# Reading a nanobody interface on an isochorismatase-like domain, one substitution at a time

The target is an isochorismatase-like domain-containing protein from Bradyrhizobium. The nanobody covers a largely greasy patch built mostly from helices. Leu31, Glu32, Met33 and Phe34 lie along one helix, with Ala35 and Val36 in the loop that follows. Trp150, Cys153, Leu154, Pro157, Leu158, Leu159 and Lys162 add further helical surface, interrupted by a loop holding His155 and Asp156. At one edge, strand residues Ile85 and Phe87 sit beside a loop formed by Glu82, Thr83 and Gly84. Charge is sparse here: Glu32 and Asp156 are acidic, while Arg81 and Lys162 are basic.

The structures are computed models, and every effect on binding described below comes from a computed score of the interface, not from an experiment.

Target sequence: MVLINMTRGETPASAGLAPRHVGFSLLQTGLEMFAVASTLIGECQPFGTKGQQLVHSMAQLDVDALSIWHDRRFTDNLASRETGIIFFGGGWLEEDVFIAALQAAERGYDVRLLSDLIATRVDADRSLALDRMALHGILATTVRQMLLEWAVCLHDPLLTQKVQKLLS

Starting nanobody sequence: QVQLQESGGGLVQPGGSLRLSCAASGSISSLISMGWYRQAPGKQREQVATIYKRGLTLYADSVKGRFTISRDNAKNTVYLQMNSLKPEDTAVYYCNAVTGPGPPDASHSWGQGTQVTVSS

A model of the two together, with the target as the first chain:
Amino acid sequence: MVLINMTRGETPASAGLAPRHVGFSLLQTGLEMFAVASTLIGECQPFGTKGQQLVHSMAQLDVDALSIWHDRRFTDNLASRETGIIFFGGGWLEEDVFIAALQAAERGYDVRLLSDLIATRVDADRSLALDRMALHGILATTVRQMLLEWAVCLHDPLLTQKVQKLLS
Amino acid sequence: QVQLQESGGGLVQPGGSLRLSCAASGSISSLISMGWYRQAPGKQREQVATIYKRGLTLYADSVKGRFTISRDNAKNTVYLQMNSLKPEDTAVYYCNAVTGPGPPDASHSWGQGTQVTVSS
């Protein structure tokens, strides 16, 4: 999982009420259940203590988001883990996230976007950006759907029940 | 490849206690979870308890409050403390480890099983 500029679009007034905060809270709970390599790039200092706990649980790379595919710390970590699927989130969707995700797809990764963790510079352009990425094989999903897919793929009935309860 | 060594099974009276141990060795750097499954004669294998890398524990409803899973990270060993044992807890108990970078690339490894028998 790669979150790029995850605090973009966050303000002190929106910190507990924005739809992305539901996605980040659910992600934090989900990371207790799964051992998933998670990397933070760029602006990642959240306004709330819940966001600070999530940031502390994730590896941070000091690298420009447009240059991550030229950073050996990033590329060697993916190779050593034999990663096949990469989930992207953060902001801006139509800028840094878009470029990083395209470069992942060009390298043969199965690329997914966490639509409930994405920020757009212009909200009206969200559907256009997602549609364009889908033409490149980059599919949108949600933290909710990802957690359920992970639990089922692990063949873990108790975890699947736990995730279903979180989603209800 | 992960190898699992189970111990601690045996015969016990109803209301008694046992503690199962499972030591993991081999390629454990990508460990996601460890846990216990059980299979009684003529029944499907069922999940009993699992502990996840970050410390979450989950239990089957039939064992909640009686069984406790714990982990010693230094020894890569998980324990199942089984209290207030009932005849319906009689089964072969299997240690399970799950490894991998995440779905769909996860792999299950299994122990040989240890018999737990609860009878008067």

Nanobody residues are numbered sequentially along this chain, not by an antibody scheme.

In the starting model, three parts of the nanobody meet the target. From the framework, glutamine 47 hydrogen-bonds to target Asp156 and to the backbone of Leu158. The second binding loop, CDR2, lies over the helices, with tyrosine 52 also hydrogen-bonded to Asp156. The third, CDR3, reaches toward Trp150, Leu154 and Ile85 through prolines 103 and 104. Each design below changes one residue of the parent sequence, which is the best design so far.

## Leucine 56 to threonine

Leucine 56 is in CDR2, where its side chain rests against target Met33. The substitution puts a smaller, partly polar side chain there.

The design is predicted to be neutral, so the parent sequence stays as it is. Threonine 56 still touches Met33 and gains a hydrogen bond to the backbone of Glu32, while proline 101, in CDR3, loses its contact with Arg81. The new polar contact may make up for the lost greasy surface.

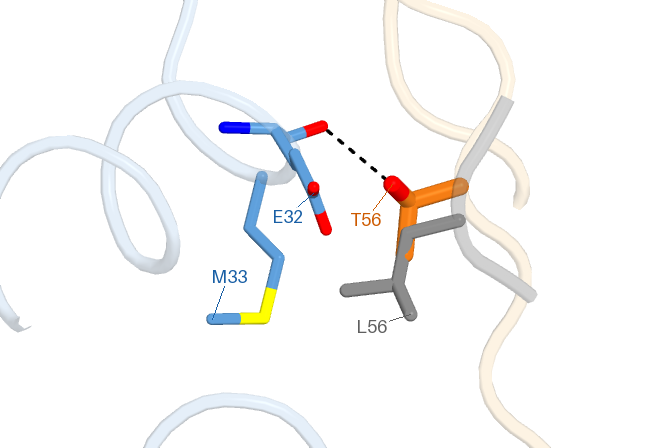
Leucine 56 to threonine beside target Glu32 and Met33, with the old side chain in gray, the new one in orange and the target residues in blue. Each close-up shows one of several predicted models, with close polar atoms joined by dashes; the discussion ignores those that don't recur across predictions.

## Isoleucine 32 to leucine

Isoleucine 32, in CDR1, sits against target Ala35. Leucine has the same number of atoms and the same greasy character, but branches at a different point.

By the model, this design is about as likely to bind as its parent, and it is not carried forward. Leucine 32 makes only a slight contact with Ala35. Ala35 is small and offers little to hold, which may be why loosening this contact costs so little.

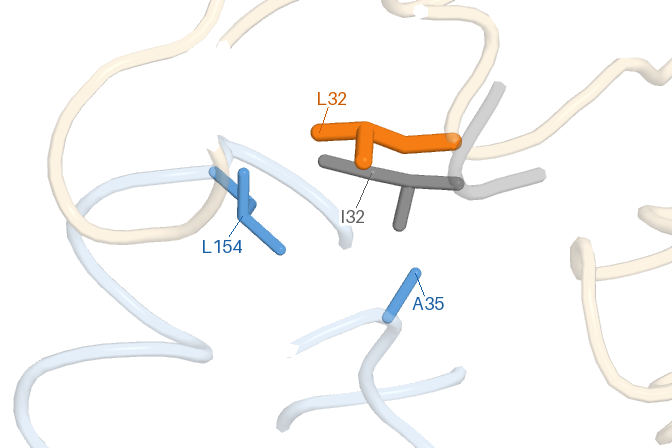
Isoleucine 32 to leucine, with target Ala35 and Leu154.

## Lysine 53 to arginine

Lysine 53, in CDR2, also lies against Ala35. Arginine keeps the positive charge and adds a larger, flatter end group.

No real change in binding is expected, and the parent sequence is kept. Arginine 53 touches Ala35 just as lysine does. Ala35 has no charged side chain to reward one basic residue over the other, which fits the flat result.

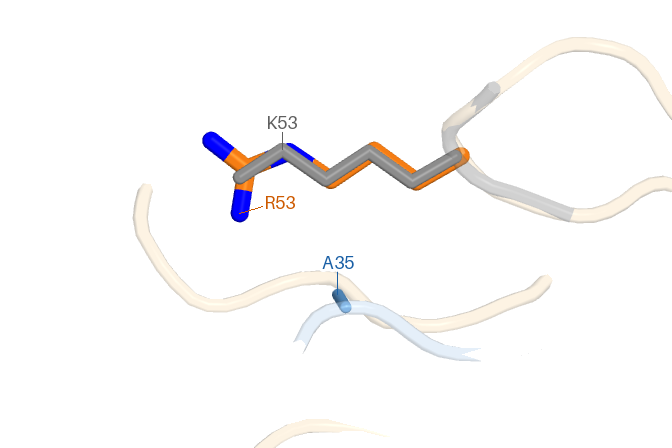
Lysine 53 to arginine, with target Ala35.

## Leucine 58 to isoleucine

Leucine 58, near the end of CDR2, packs against target Leu158, Leu159 and the long side chain of Lys162. Isoleucine is equally greasy and equal in size, but its branch sits closer to the backbone.

The design is predicted to bind worse, and the substitution is dropped. Yet isoleucine 58 touches the same three residues. The listed contacts therefore do not explain the loss; a poorer fit of the differently shaped side chain is possible, but the model does not show it directly.

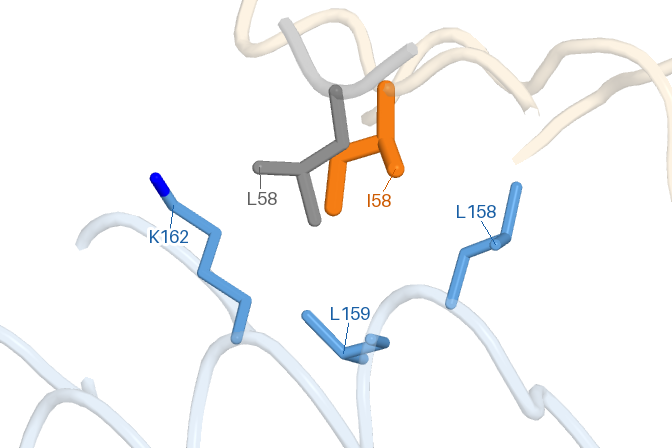
Leucine 58 to isoleucine, with target Leu158, Leu159 and Lys162.

## Tyrosine 59 to aspartate

Tyrosine 59 follows leucine 58 and only grazes target Leu158. Aspartate replaces a large aromatic ring with a short, negatively charged group.

Even so drastic a swap is predicted to be neutral, and the parent sequence does not change. Aspartate 59 makes the same marginal contact with Leu158. The likely reason is that this position lies at the rim, where the side chain has little to do with the target.

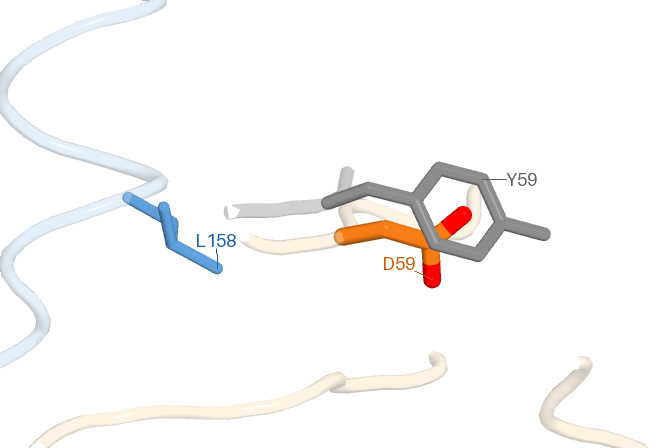
Tyrosine 59 to aspartate, with target Leu158.

## Arginine 54 to lysine

Arginine 54, in CDR2, packs against target Leu31 and the acidic Glu32. Lysine is also positively charged, but slimmer.

The design is expected to be neither a stronger nor a weaker binder, and arginine stays. Lysine 54 is only loosely in touch with Leu31, Glu32 and Phe34, and isoleucine 32 loses its contact with Ala35. Keeping a positive charge near Glu32 may be what offsets the looser packing.

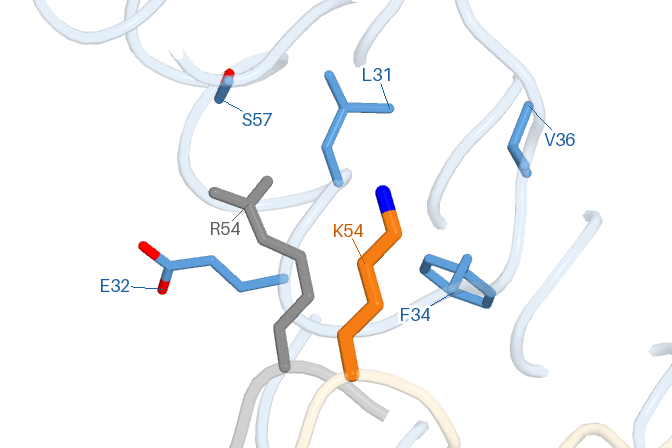
Arginine 54 to lysine, with target Leu31, Glu32, Phe34, Val36 and Ser57.

## Arginine 54 to tyrosine

The same arginine, still packed against Leu31 and Glu32 in the parent sequence, now gives way to tyrosine, which is bulky and aromatic but uncharged.

This design is less likely to bind, by the model, and is set aside. Tyrosine 54 reaches Glu32 and Ala35 but no longer Leu31. Compared with the lysine design, the likeliest difference is charge: tyrosine has no positive group to set near the acidic Glu32.

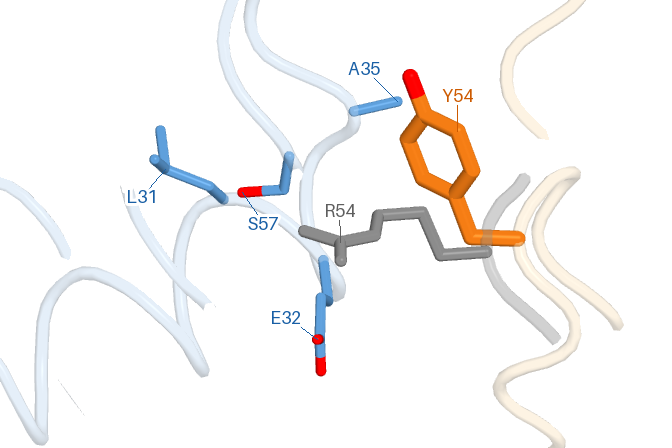
Arginine 54 to tyrosine, with target Leu31, Glu32, Ala35 and Ser57.

## Threonine 50 to isoleucine

Threonine 50, at the start of CDR2, makes only a light contact with target Asp156. Isoleucine is close in shape but larger, and it trades the hydroxyl group for a purely greasy surface.

The substitution is predicted to be strongly deleterious, and threonine is retained. The model no longer settles on a trustworthy placement of the nanobody, so there are no new contacts to interpret. One possible reason is that a greasy side chain is poorly suited to a spot beside a charged aspartate, but so light a contact does not by itself account for so large a drop.

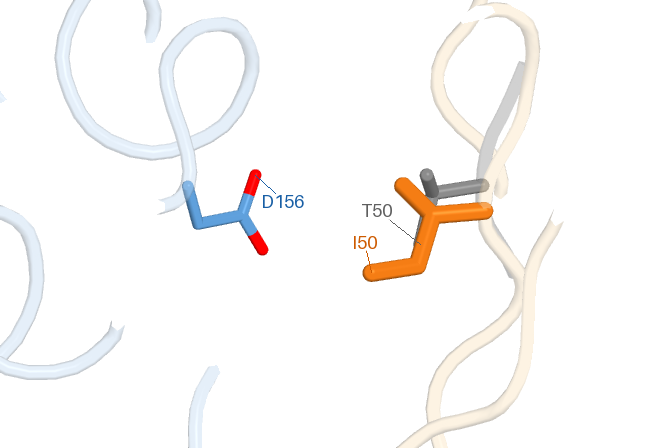
Threonine 50 to isoleucine, with target Asp156.

## Proline 104 to methionine

Proline 104, in CDR3, touches only Ile85 on the target. Methionine is longer, more flexible and still nonpolar.

The design is predicted to bind better, and it becomes the new parent sequence. Methionine 104 keeps Ile85 and adds Phe87, Glu149, Trp150 and Cys153. Around it, arginine 54 moves from Glu32 to Ala35, and isoleucine 32 leaves Ala35. The gain probably reflects the longer side chain, which covers much more of this mostly greasy region than proline could.

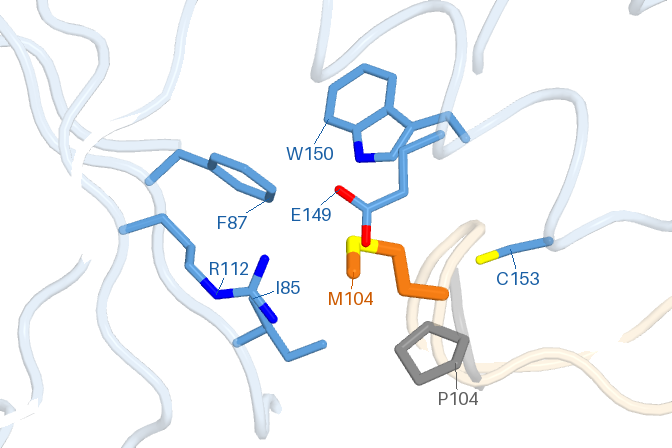
Proline 104 to methionine, with target Ile85, Phe87, Arg112, Glu149, Trp150 and Cys153.

## Tyrosine 59 to valine

Tyrosine 59 still only grazes Leu158 in the new parent sequence. Valine is small and greasy, where aspartate was small and charged.

Binding is predicted to hold steady, and tyrosine stays. Valine 59 makes the same faint contact with Leu158. An aromatic, a charged and a greasy side chain all perform alike here, which again suggests a position with little influence on the interface.

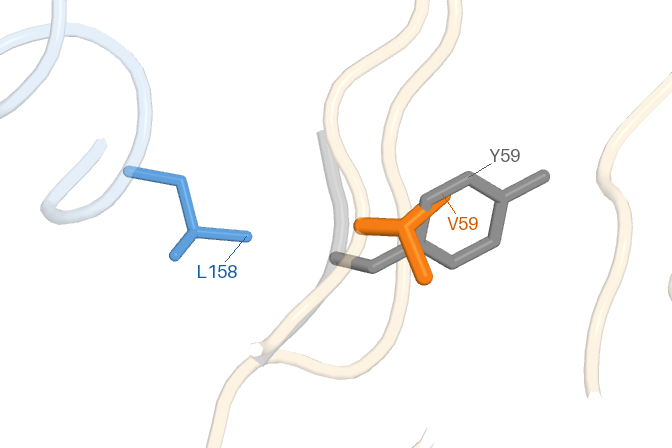
Tyrosine 59 to valine, with target Leu158.

## Proline 103 to glycine

Next to methionine 104, proline 103 packs against target Phe34, Val36, Trp150 and Leu154. Glycine removes the side chain altogether.

The design is expected to be a weaker binder, and the parent sequence is unchanged. Glycine 103 has only faint contact with Val36, Trp150 and Cys153. Methionine 104 also loses Phe87 and Trp150, and arginine 54 loses Ala35. The likely cause is missing nonpolar surface in a greasy pocket, felt by the neighboring residue too.

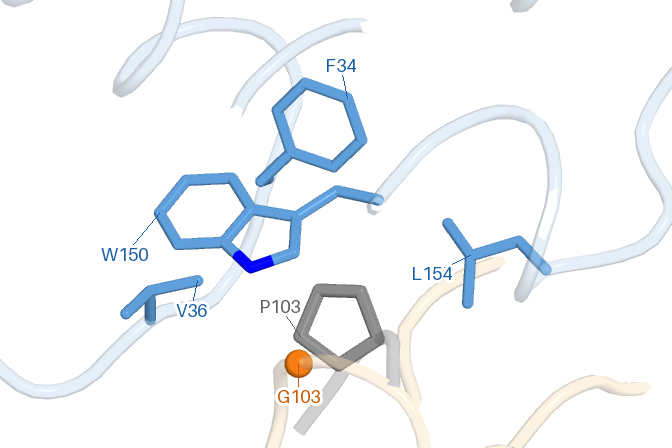
Proline 103 to glycine, with target Phe34, Val36, Trp150 and Leu154.

## Proline 103 to valine

Proline 103 and its four contacts are the starting point again. Valine restores a compact, greasy side chain, unlike glycine.

This substitution too is predicted to be deleterious, and it is not kept. Valine 103 holds on to Trp150 and Leu154 but loses Phe34 and Val36. Being nonpolar is apparently not enough if the side chain covers only half of the pocket.

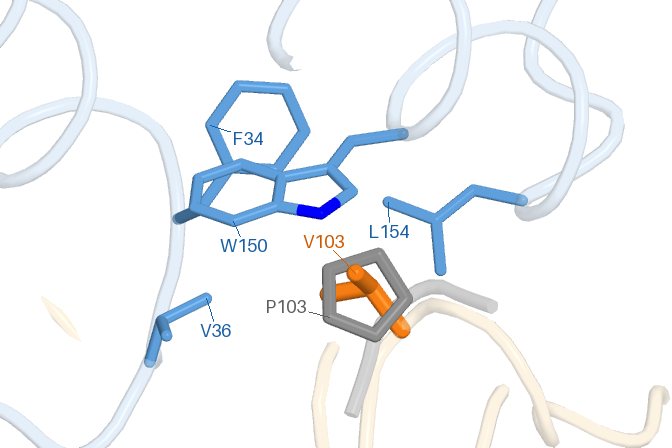
Proline 103 to valine, with target Phe34, Val36, Trp150 and Leu154.

## Proline 103 to leucine

Leucine offers more greasy reach than valine at the position where proline meets Phe34, Val36, Trp150 and Leu154.

The model again favors the parent: this design is predicted to bind worse. Leucine 103 touches all four of proline's partners, but methionine 104 loses its contact with Phe87. That loss may contribute, since the larger side chain has to share space with its neighbor, though the contacts give no full explanation.

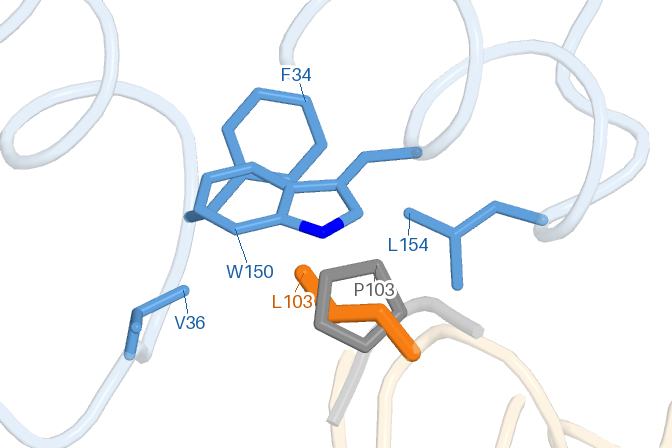
Proline 103 to leucine, with target Phe34, Val36, Trp150 and Leu154.

## Leucine 58 to glycine

In the current parent sequence, leucine 58 packs against Leu158 and Leu159. Glycine strips that side chain away.

The predicted effect is neutral, and leucine remains. Glycine 58 only skims Leu158 and Lys162. Meanwhile arginine 54 exchanges Ala35 for Glu32, and the backbone of threonine 57 forms a hydrogen bond to Lys162. These new polar contacts may compensate for the lost greasy ones.

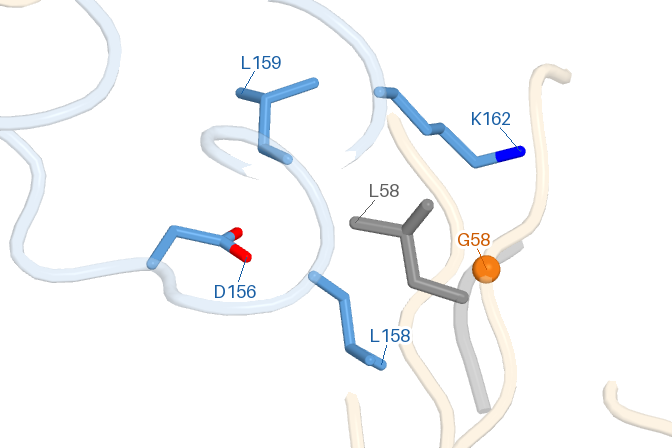
Leucine 58 to glycine, with target Asp156, Leu158, Leu159 and Lys162.

## Isoleucine 32 to tryptophan

Isoleucine 32 now rests against Leu154. Tryptophan brings a far larger aromatic surface.

The design is predicted to bind about as well as the parent sequence, which is left alone. Tryptophan 32 contacts Ala35 and Val36 instead of Leu154, while proline 103 loses Phe34. The bulky ring seems to trade one set of greasy contacts for another rather than add to the total.

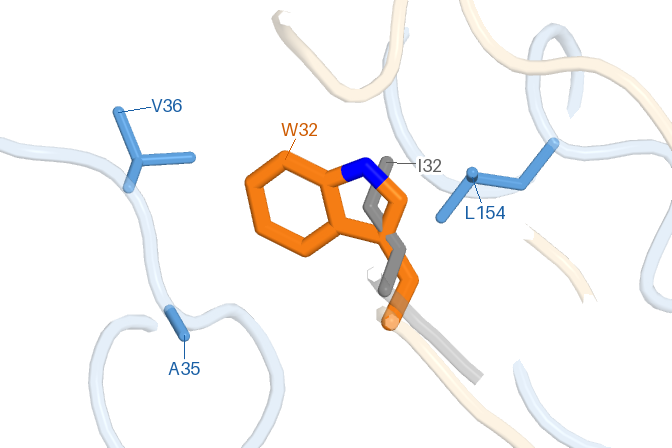
Isoleucine 32 to tryptophan, with target Ala35, Val36 and Leu154.

## Aspartate 105 to glutamate

Aspartate 105 follows methionine 104 in CDR3 and comes only lightly near target Gly84 and Ile85. Glutamate carries the same negative charge on a side chain one carbon longer.

The substitution is predicted to be beneficial, and the design replaces its parent. Glutamate 105 now packs against Gly84 and Ile85 and hydrogen-bonds to the backbone of both. Since the charge is unchanged, the added length is the likely reason.

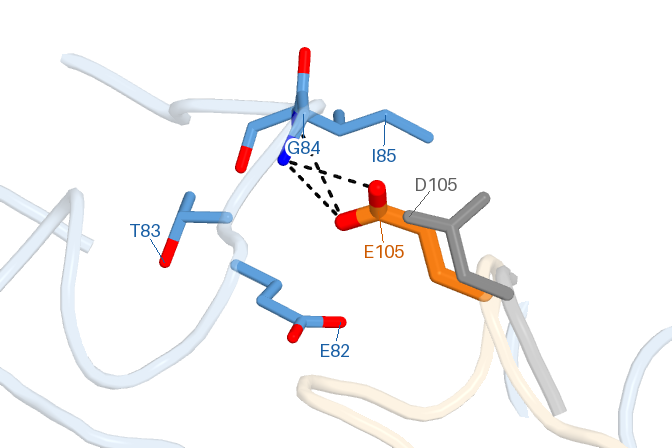
Aspartate 105 to glutamate, with target Glu82, Thr83, Gly84 and Ile85.

## The best design

The best design carries two substitutions, proline 104 to methionine and aspartate 105 to glutamate. It is predicted to bind far better than the starting nanobody, though the model is only moderately confident in its interface.

Final nanobody sequence: QVQLQESGGGLVQPGGSLRLSCAASGSISSLISMGWYRQAPGKQREQVATIYKRGLTLYADSVKGRFTISRDNAKNTVYLQMNSLKPEDTAVYYCNAVTGPGPMEASHSWGQGTQVTVSS

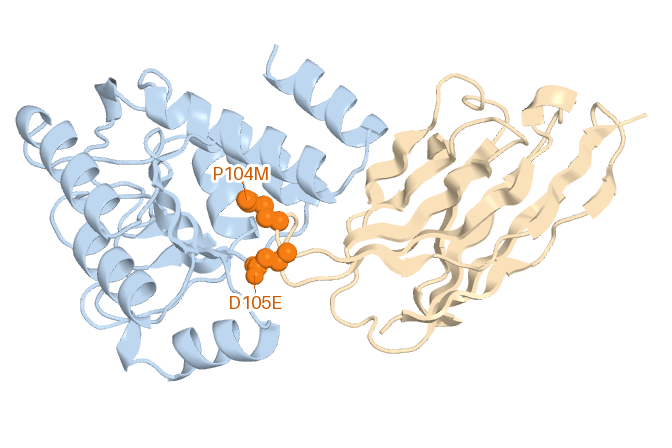
The whole final complex, with the target in pale blue, the nanobody in pale orange and the side chains that differ from the start as orange spheres.

## What this target wants from a binder

The predictions favor a CDR3 that fills the greasy ground between the helices and the strand edge. Position 104 wants a long, nonpolar side chain able to reach Ile85, Phe87, Trp150 and Cys153. Position 103 does best with proline: glycine, valine and leucine are all predicted to be worse, so neither greasiness nor a full set of contacts is sufficient. Position 105 favors an acidic side chain long enough to reach the backbone of Gly84 and Ile85.

In CDR2, position 54 appears to want a positive charge near Glu32, since lysine is tolerated and tyrosine is not. Threonine 50 is best left alone; isoleucine there is the most damaging substitution seen. Position 58 is harder to read: isoleucine is worse but glycine is neutral, and the two were tried in different parent sequences, so a greasy side chain there cannot be called essential.

Positions 32, 53, 56 and 59 tolerate the substitutions tried, which makes them less promising places to seek large gains. Glutamine 47 and tyrosine 52 keep their hydrogen bonds to Asp156 in the final model, but neither was varied, so their importance is only suggested.